The binder covered a strand near the N terminus of its target, a pathogenesis-related class 10 protein from Hypericum, and the neighboring helix near the C terminus. This surface offered backbone groups for strand pairing, a hydrophobic patch, and polar side chains farther along the helix.

Target sequence: MSVYSVRQDYTSKVKAHRLFTALVPERHVVLLKVLPQNFKSIEIVQGDGGVGTIKRTNFSDDFPYRYMVYRIDEMDKENLYGKCTYFEGDGLDKYGAETMVYEIKFEETNQGSRGYEIIHYHPKPGCEVKKDQVGVAINLFNKVEEYLLANPDIYA

Starting binder: RERIITIEVTGEAEDEEDALDKLKEMFGDDFDPSNIEVEMDEDGRYRVVFNVDEDGNQIDVPVPPVDN

A model of the two together, with the target as the first chain:
């Protein structure tokens, strides 16, 4: 088994339910707002937005790859936990990955929130995963946090 | 503005050198292994923990505390 995992732990003054909402159920809306230079569109291909929904992320024209498709595997609004699997797209080919599984979890704290994101890389047979998404994830979290801090009523 | 982000990587490697090679491939030329402690178990799984700043730059910090 060649699966490996990268976990990133965050703390924030933003309440956890706001971060969860922005990064999980409303991700497709929020990403286009905070990173319009990275994303051309995010479209629902199948489903109603809940578990089992399939979405296509189309990246901006200047990206080295064009799209990735993912399925929502879990969305637990009570425990602020989400899980999705990217299973198609030339974005996966760039990483030598057959699938990439994302888990996101947040918890409320007295001072705001804490949370984590885990990316599980499942390489294609005979391939090694070669590209780093850590900086991309950190930039996304920071942009979403900045947006929510500047707009205290959003997802309040 | 000075948030510290903790990154934990787990996976399989033949030994510590192999684990560090995988990390360099994963994080690119900017990855500095000098202060990275690789934990290896008997089954060939590795674990590495390090900190980065808000821009993703690796922060030179002591060995991470044991977490419960």

The binder's first strand paired with the target's, with backbone hydrogen bonds from Thr6, Glu8 and Thr10 to target Asp9, Arg7 and Ser5. All structures and binding changes were computed, not measured, and reflect how a structure prediction model rated each interface. Each mutant was compared with the template, the best design up to that point.

## Ile5Val/Val9Phe/Gln58Ile

Binder Ile5 rested against target Tyr10 and Ile138, Val9 met target Val6, and Gln58 had no lasting contact. The mutant was predicted to be damaging. In a shifted pose, Val5 touched target Gln8 and Ile138, while Phe9 lay against target Tyr4. Resizing the strand's side chains may have spoiled their fit, despite a new salt bridge from binder Asp30 to target Lys131.

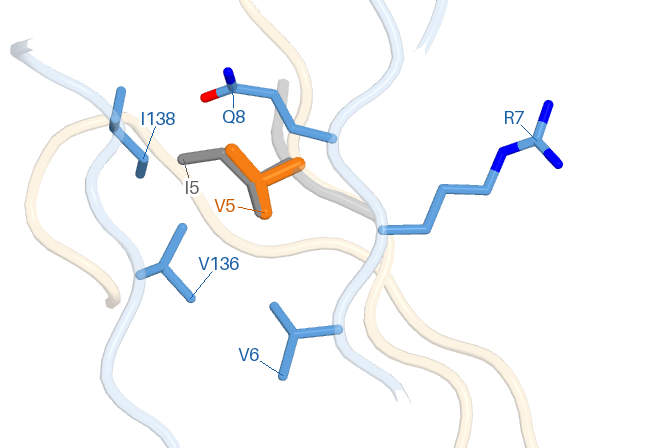
Ile5Val is shown with the old side chain in gray, the new in orange, and target residues, including Gln8 and Ile138, in blue. The close-ups each come from a single predicted structure, whose polar contacts are dashed; only those that persist from model to model count as bonds in the text.

## Ile5Phe/Ile7Leu/Glu8Asp

Alongside Ile5, binder Ile7 contacted target Gln8 and Val134, and Glu8 paired with target Arg7. Replacing all three was predicted to be severely damaging. No reliable pose emerged, so poor fit of the reshaped side chains, or aspartate's low strand preference, remained guesses.

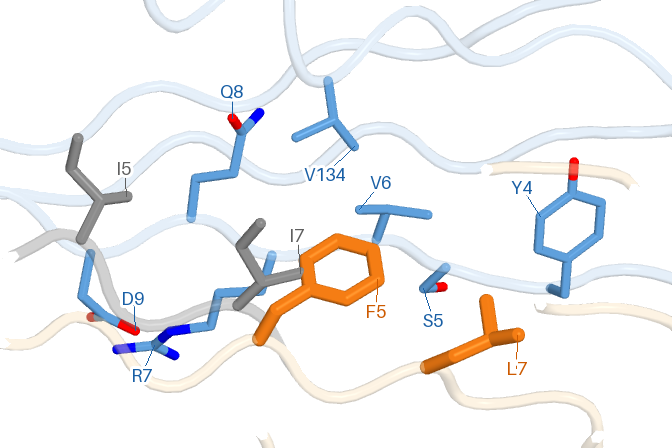
Ile5Phe and Ile7Leu appear with target residues Tyr4 to Asp9 and Val134.

## Arg3Met/Glu12Asp/Phe27Tyr

Binder Arg3 lay against target Phe141, hydrogen-bonded to Asn142 and formed a salt bridge with Glu145. Binder Glu12 and Phe27 touched target Met1 and Val134, respectively. These mutations were predicted to be tolerated, without gain, and were not kept. The binder sat differently, with Met3 on target Ile138 and Tyr27 on target Tyr4 and Lys131, perhaps offsetting the lost polar bonds.

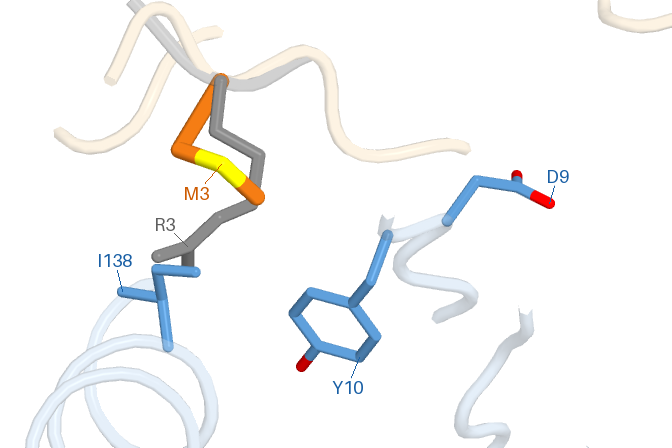
Arg3Met is drawn with target Asp9, Tyr10 and Ile138.

## Arg3Gly/Glu25Lys/Glu54Asp

Binder Arg3 engaged the target helix, Glu25 grazed target Lys130, and Glu54 made a backbone hydrogen bond to target Asn142. The combination was predicted to be damaging. In a different pose, none of the new residues held a contact, and losing the arginine side chain plausibly contributed.

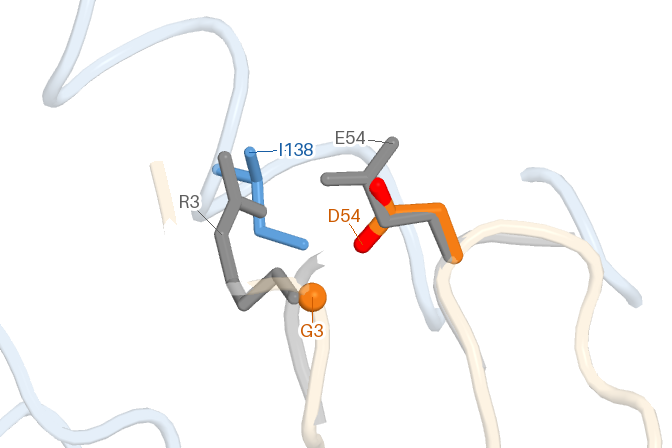
Arg3Gly and Glu54Asp appear with target Ile138.

## Ile5Glu/Ile7Leu/Glu8Leu

Binder Ile5 and Ile7 covered target Ile138 and Val134, beside the backbone pairing of Glu8. This mutant was predicted to be strongly damaging and could not be placed with confidence. Putting a charge against the hydrophobic patch was one likely cost.

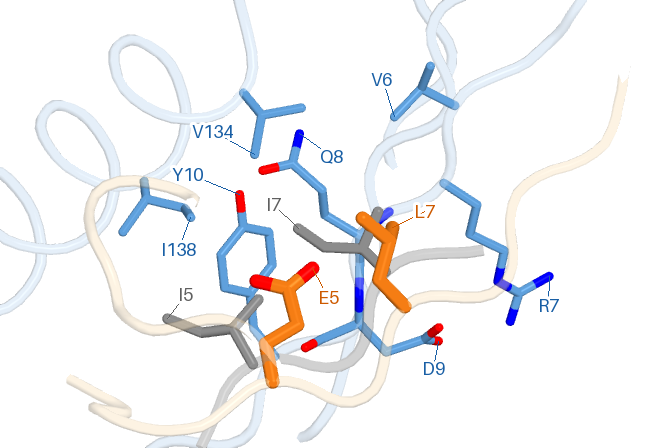
Ile5Glu and Ile7Leu are shown with target Gln8, Tyr10, Val134 and Ile138.

## Arg3Lys/Glu8Asp/Arg45Lys

Binder Arg3 bridged to target Glu145, Glu8 paired with target Arg7, and Arg45 brushed target Val3. Although every charge was conserved, the changes were predicted to be highly damaging. No dependable pose showed why, though lysine offers fewer hydrogen bonds than arginine, and aspartate suits strands less than glutamate.

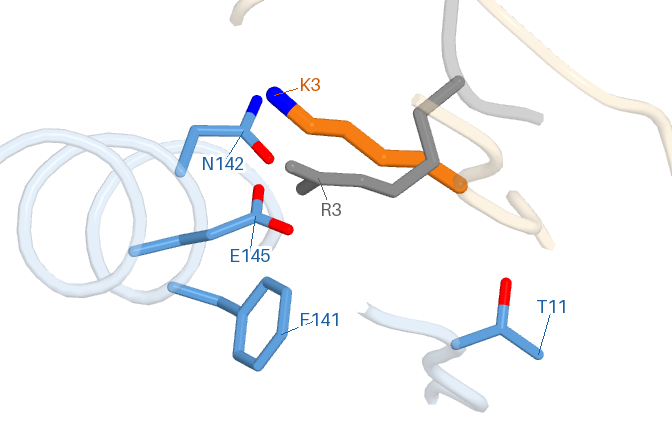
Arg3Lys appears with target Thr11, Phe141, Asn142 and Glu145.

## Gly11Ala/Glu54Asp

Binder Gly11 lightly touched target Val3 and Tyr4, while Glu54 bonded to target Asn142. The pair was predicted to be damaging. Ala11 settled against target Tyr4 and Asp54 kept the backbone bond, so the contacts did not explain the decline.

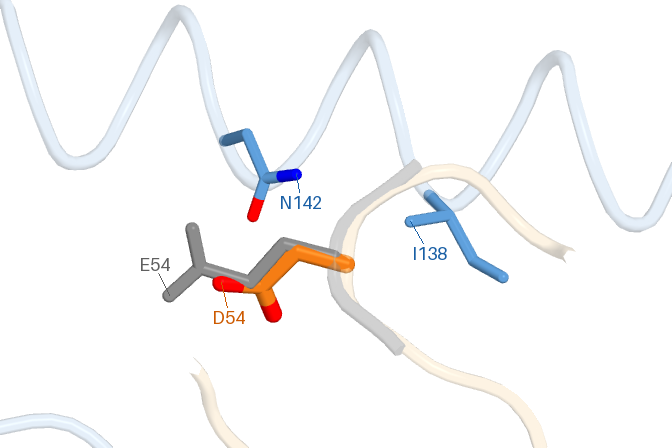
Glu54Asp is drawn with target Ile138 and Asn142.

## Arg3Tyr/Ile5Leu

Binder Arg3 reached target Phe141, Asn142 and Glu145, and Ile5 met target Tyr10 and Ile138. Their replacement was predicted to be tolerated, with no clear benefit, leaving the starting design as the template. In another pose, Tyr3 hydrogen-bonded to target Asn142 and Leu5 contacted target Val6, Gln8 and Ala137. New packing may have compensated for the missing salt bridge.

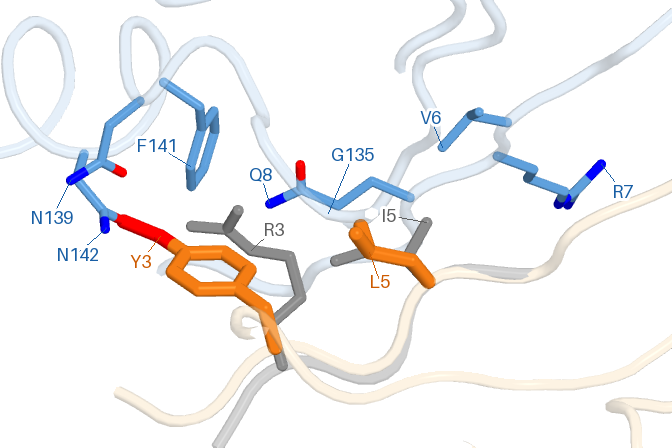
Arg3Tyr and Ile5Leu appear with target Val6, Gln8, Phe141 and Asn142.

## Thr6Pro/Asp67Pro

Binder Thr6 shared a backbone hydrogen bond with target Asp9, whereas Asp67, in the tail, had no stable contact. This mutant was predicted to be advantageous and became the template. Pro6 kept the bond, presumably through its carbonyl since proline lacks an amide hydrogen, and also pressed against target Asp9. Binder Glu12 gained a hydrogen bond to target Ser2, while Ile5, Ile7 and Glu54 lost their holds on target Tyr10, Val134 and Asn142, respectively. Proline may have stiffened the strand usefully, but neither mutation was tested alone.

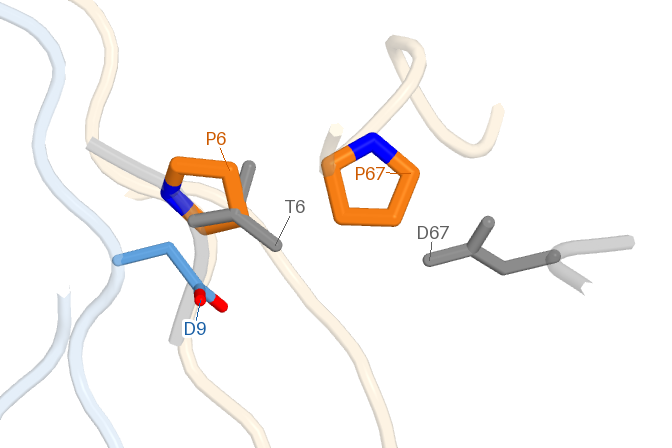
Thr6Pro and Asp67Pro are shown with target Asp9.

## Pro6Tyr/Met26His/Val52Gly

In the new template, Pro6 met target Asp9, Met26 leaned on target Tyr4, and Val52 skimmed target Val134 and Ile138. Changing them was predicted to be severely damaging. With no trustworthy pose, the cause was uncertain, although glycine could have loosened the binder's third strand.

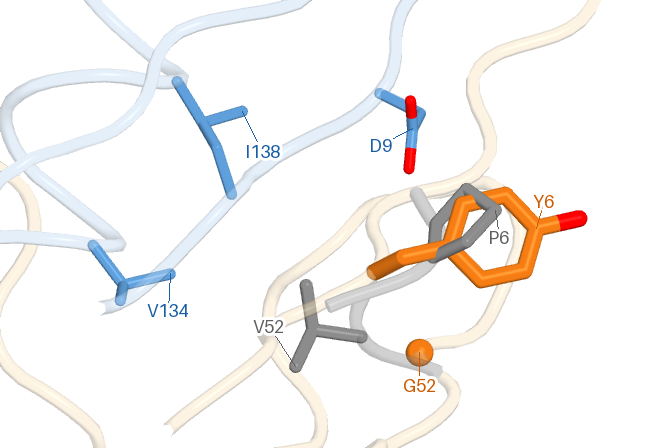
Pro6Tyr and Val52Gly appear with target Asp9, Val134 and Ile138.

## Thr10Asn/Glu25Asn

Binder Thr10 paired with target Ser5, and Glu25 sat near the similarly charged target Glu128. The two asparagines were predicted to be strongly damaging, and the binder's placement became uncertain. Losing a strand-favoring threonine may have outweighed any relief of repulsion.

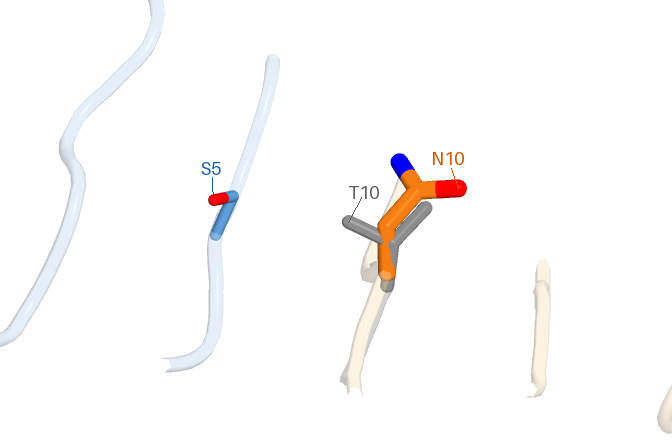
Thr10Asn is drawn with target Ser5.

## Arg3Glu/Ile7Gln/Met26Gln

Binder Arg3 now bonded to the backbone of target Thr11 as well as the helix, while Ile7 and Met26 touched target Gln8 and Tyr4. This set was predicted to be highly damaging. No credible pose resulted, but Glu3 could have repelled target Glu145, and both glutamines replaced hydrophobic side chains.

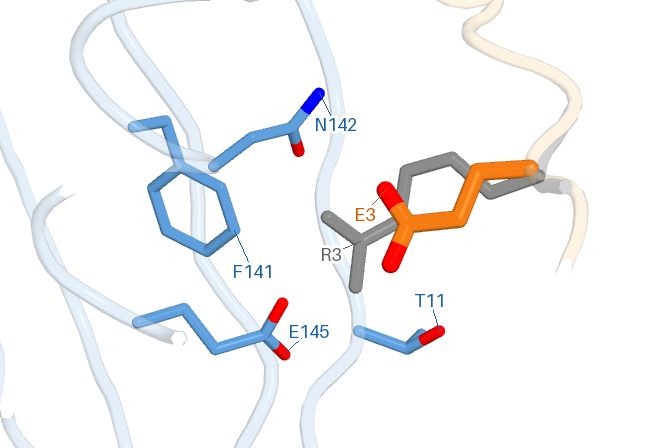
Arg3Glu appears with target Thr11, Phe141, Asn142 and Glu145.

## Pro6Thr/Glu12Gln/Glu54Asp

Binder Pro6 lay against target Asp9, Glu12 hydrogen-bonded to target Ser2, and Glu54 grazed the target helix. The mutant was predicted to be damaging. Thr6 retained only the backbone bond, Gln12 touched target Ser2 without bonding, and binder Phe27 lost its packing against target Asp132. These small losses may have added up.

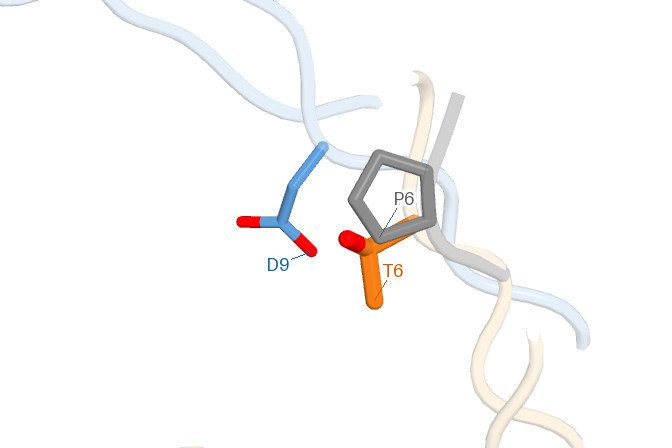
Pro6Thr is shown with target Asp9.

## Tyr46Ile/Gly56Pro

Binder Tyr46 made marginal contact with target Tyr4, as did Gly56 with target Val134, Gly135 and Ile138. Substituting both was predicted to be damaging. The pose shifted, placing Ile46 on target Met1 and adding contacts for binder Val9 and Thr10. However, Glu12 lost its bond to target Ser2 and Met26 left target Tyr4, possibly a poor exchange.

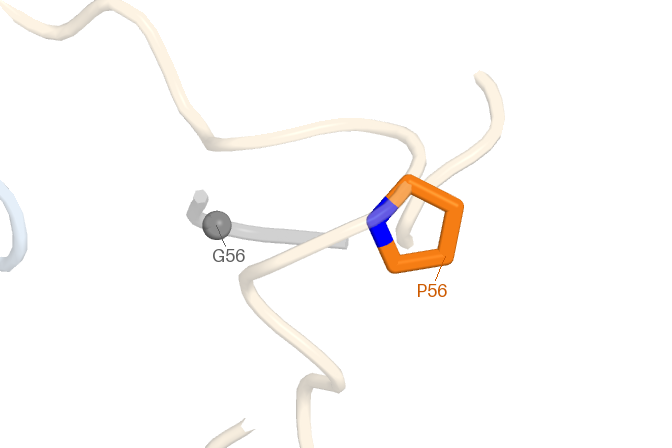
Gly56Pro is shown with no target residue near enough to draw.

## Arg1Lys/Arg3Gln/Asp60Thr

Binder Arg1 and Asp60 had no lasting contacts, whereas Arg3 engaged target Thr11, Phe141, Asn142 and Glu145. Together the mutations were predicted to be severely damaging. In a shifted pose, Gln3 kept only the hydrogen bond to target Asn142, making the loss of arginine's other interactions the likeliest cause.

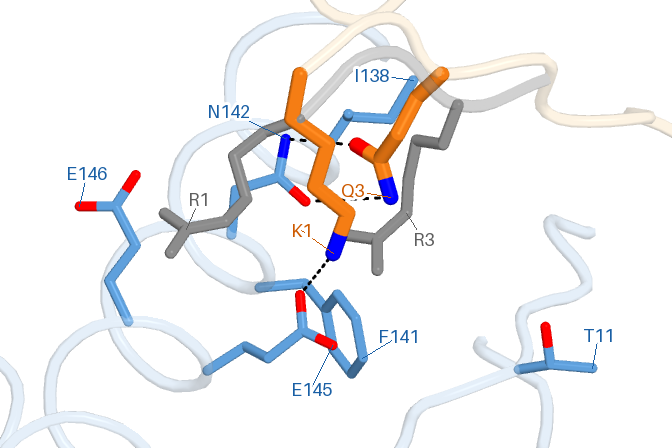
Arg3Gln and Arg1Lys appear with target Thr11, Phe141, Asn142 and Glu145.

## Ile7Val/Glu8Gln/Pro67Gly

Binder Ile7 rested on target Gln8, Glu8 paired with target Arg7, and Pro67 had no stable contact. The mutant was predicted to be advantageous and replaced the template. Val7 only brushed the target strand and Val134, binder Gln8 preserved the backbone bond, and Gly67 remained free. The contacts did not explain the gain, though valine retained isoleucine's strand-favoring beta branch.

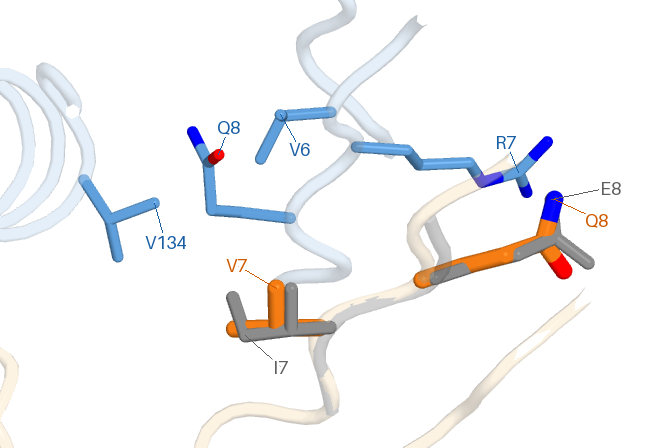
Ile7Val and Glu8Gln are drawn with target Val6, Arg7, Gln8 and Val134.

## What the predictions favored

The best design carried Thr6Pro/Ile7Val/Glu8Gln/Asp67Gly. It had a confidently modelled interface and was predicted to be greatly advantageous relative to the start.

Final binder: RERIIPVQVTGEAEDEEDALDKLKEMFGDDFDPSNIEVEMDEDGRYRVVFNVDEDGNQIDVPVPPVGN

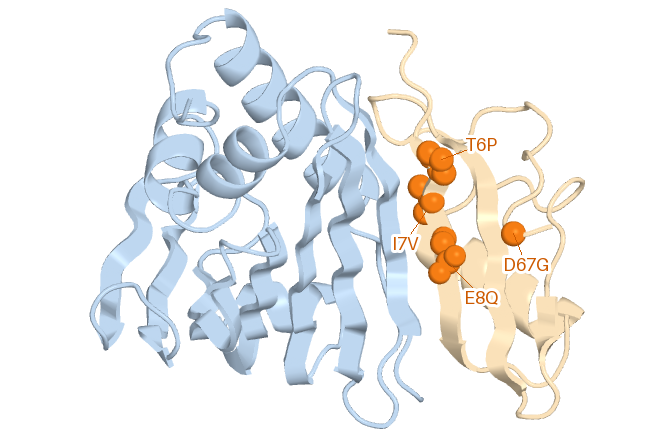
The final complex shows the target in pale blue, the binder in pale orange, and side chains that differ from the start as orange spheres.

The predictions favored a binder strand paired through positions 6, 8 and 10 with target Asp9, Arg7 and Ser5, best served here by proline, glutamine and threonine. Between them, beta-branched hydrophobic residues suited positions 5, 7 and 9, with Ile5 on target Gln8, Tyr10 and Ile138, and Val9 on target Val6. From the binder's helix, the larger hydrophobic Met26 and Phe27 covered target Tyr4, Asp132 and Val134. At either end of the strand, Arg3 bonded to target Thr11, Asn142 and Glu145, and Glu12 met target Ser2.

Methionine or tyrosine at binder position 3 was tolerated in altered poses, but the predictions disfavored mutants with glycine, lysine, glutamine or glutamate there. They also argued against phenylalanine or glutamate at 5, leucine or glutamine at 7, aspartate at 8 or 54, and asparagine at 10. Because every mutant combined several mutations, these preferences for individual residues remained inferences.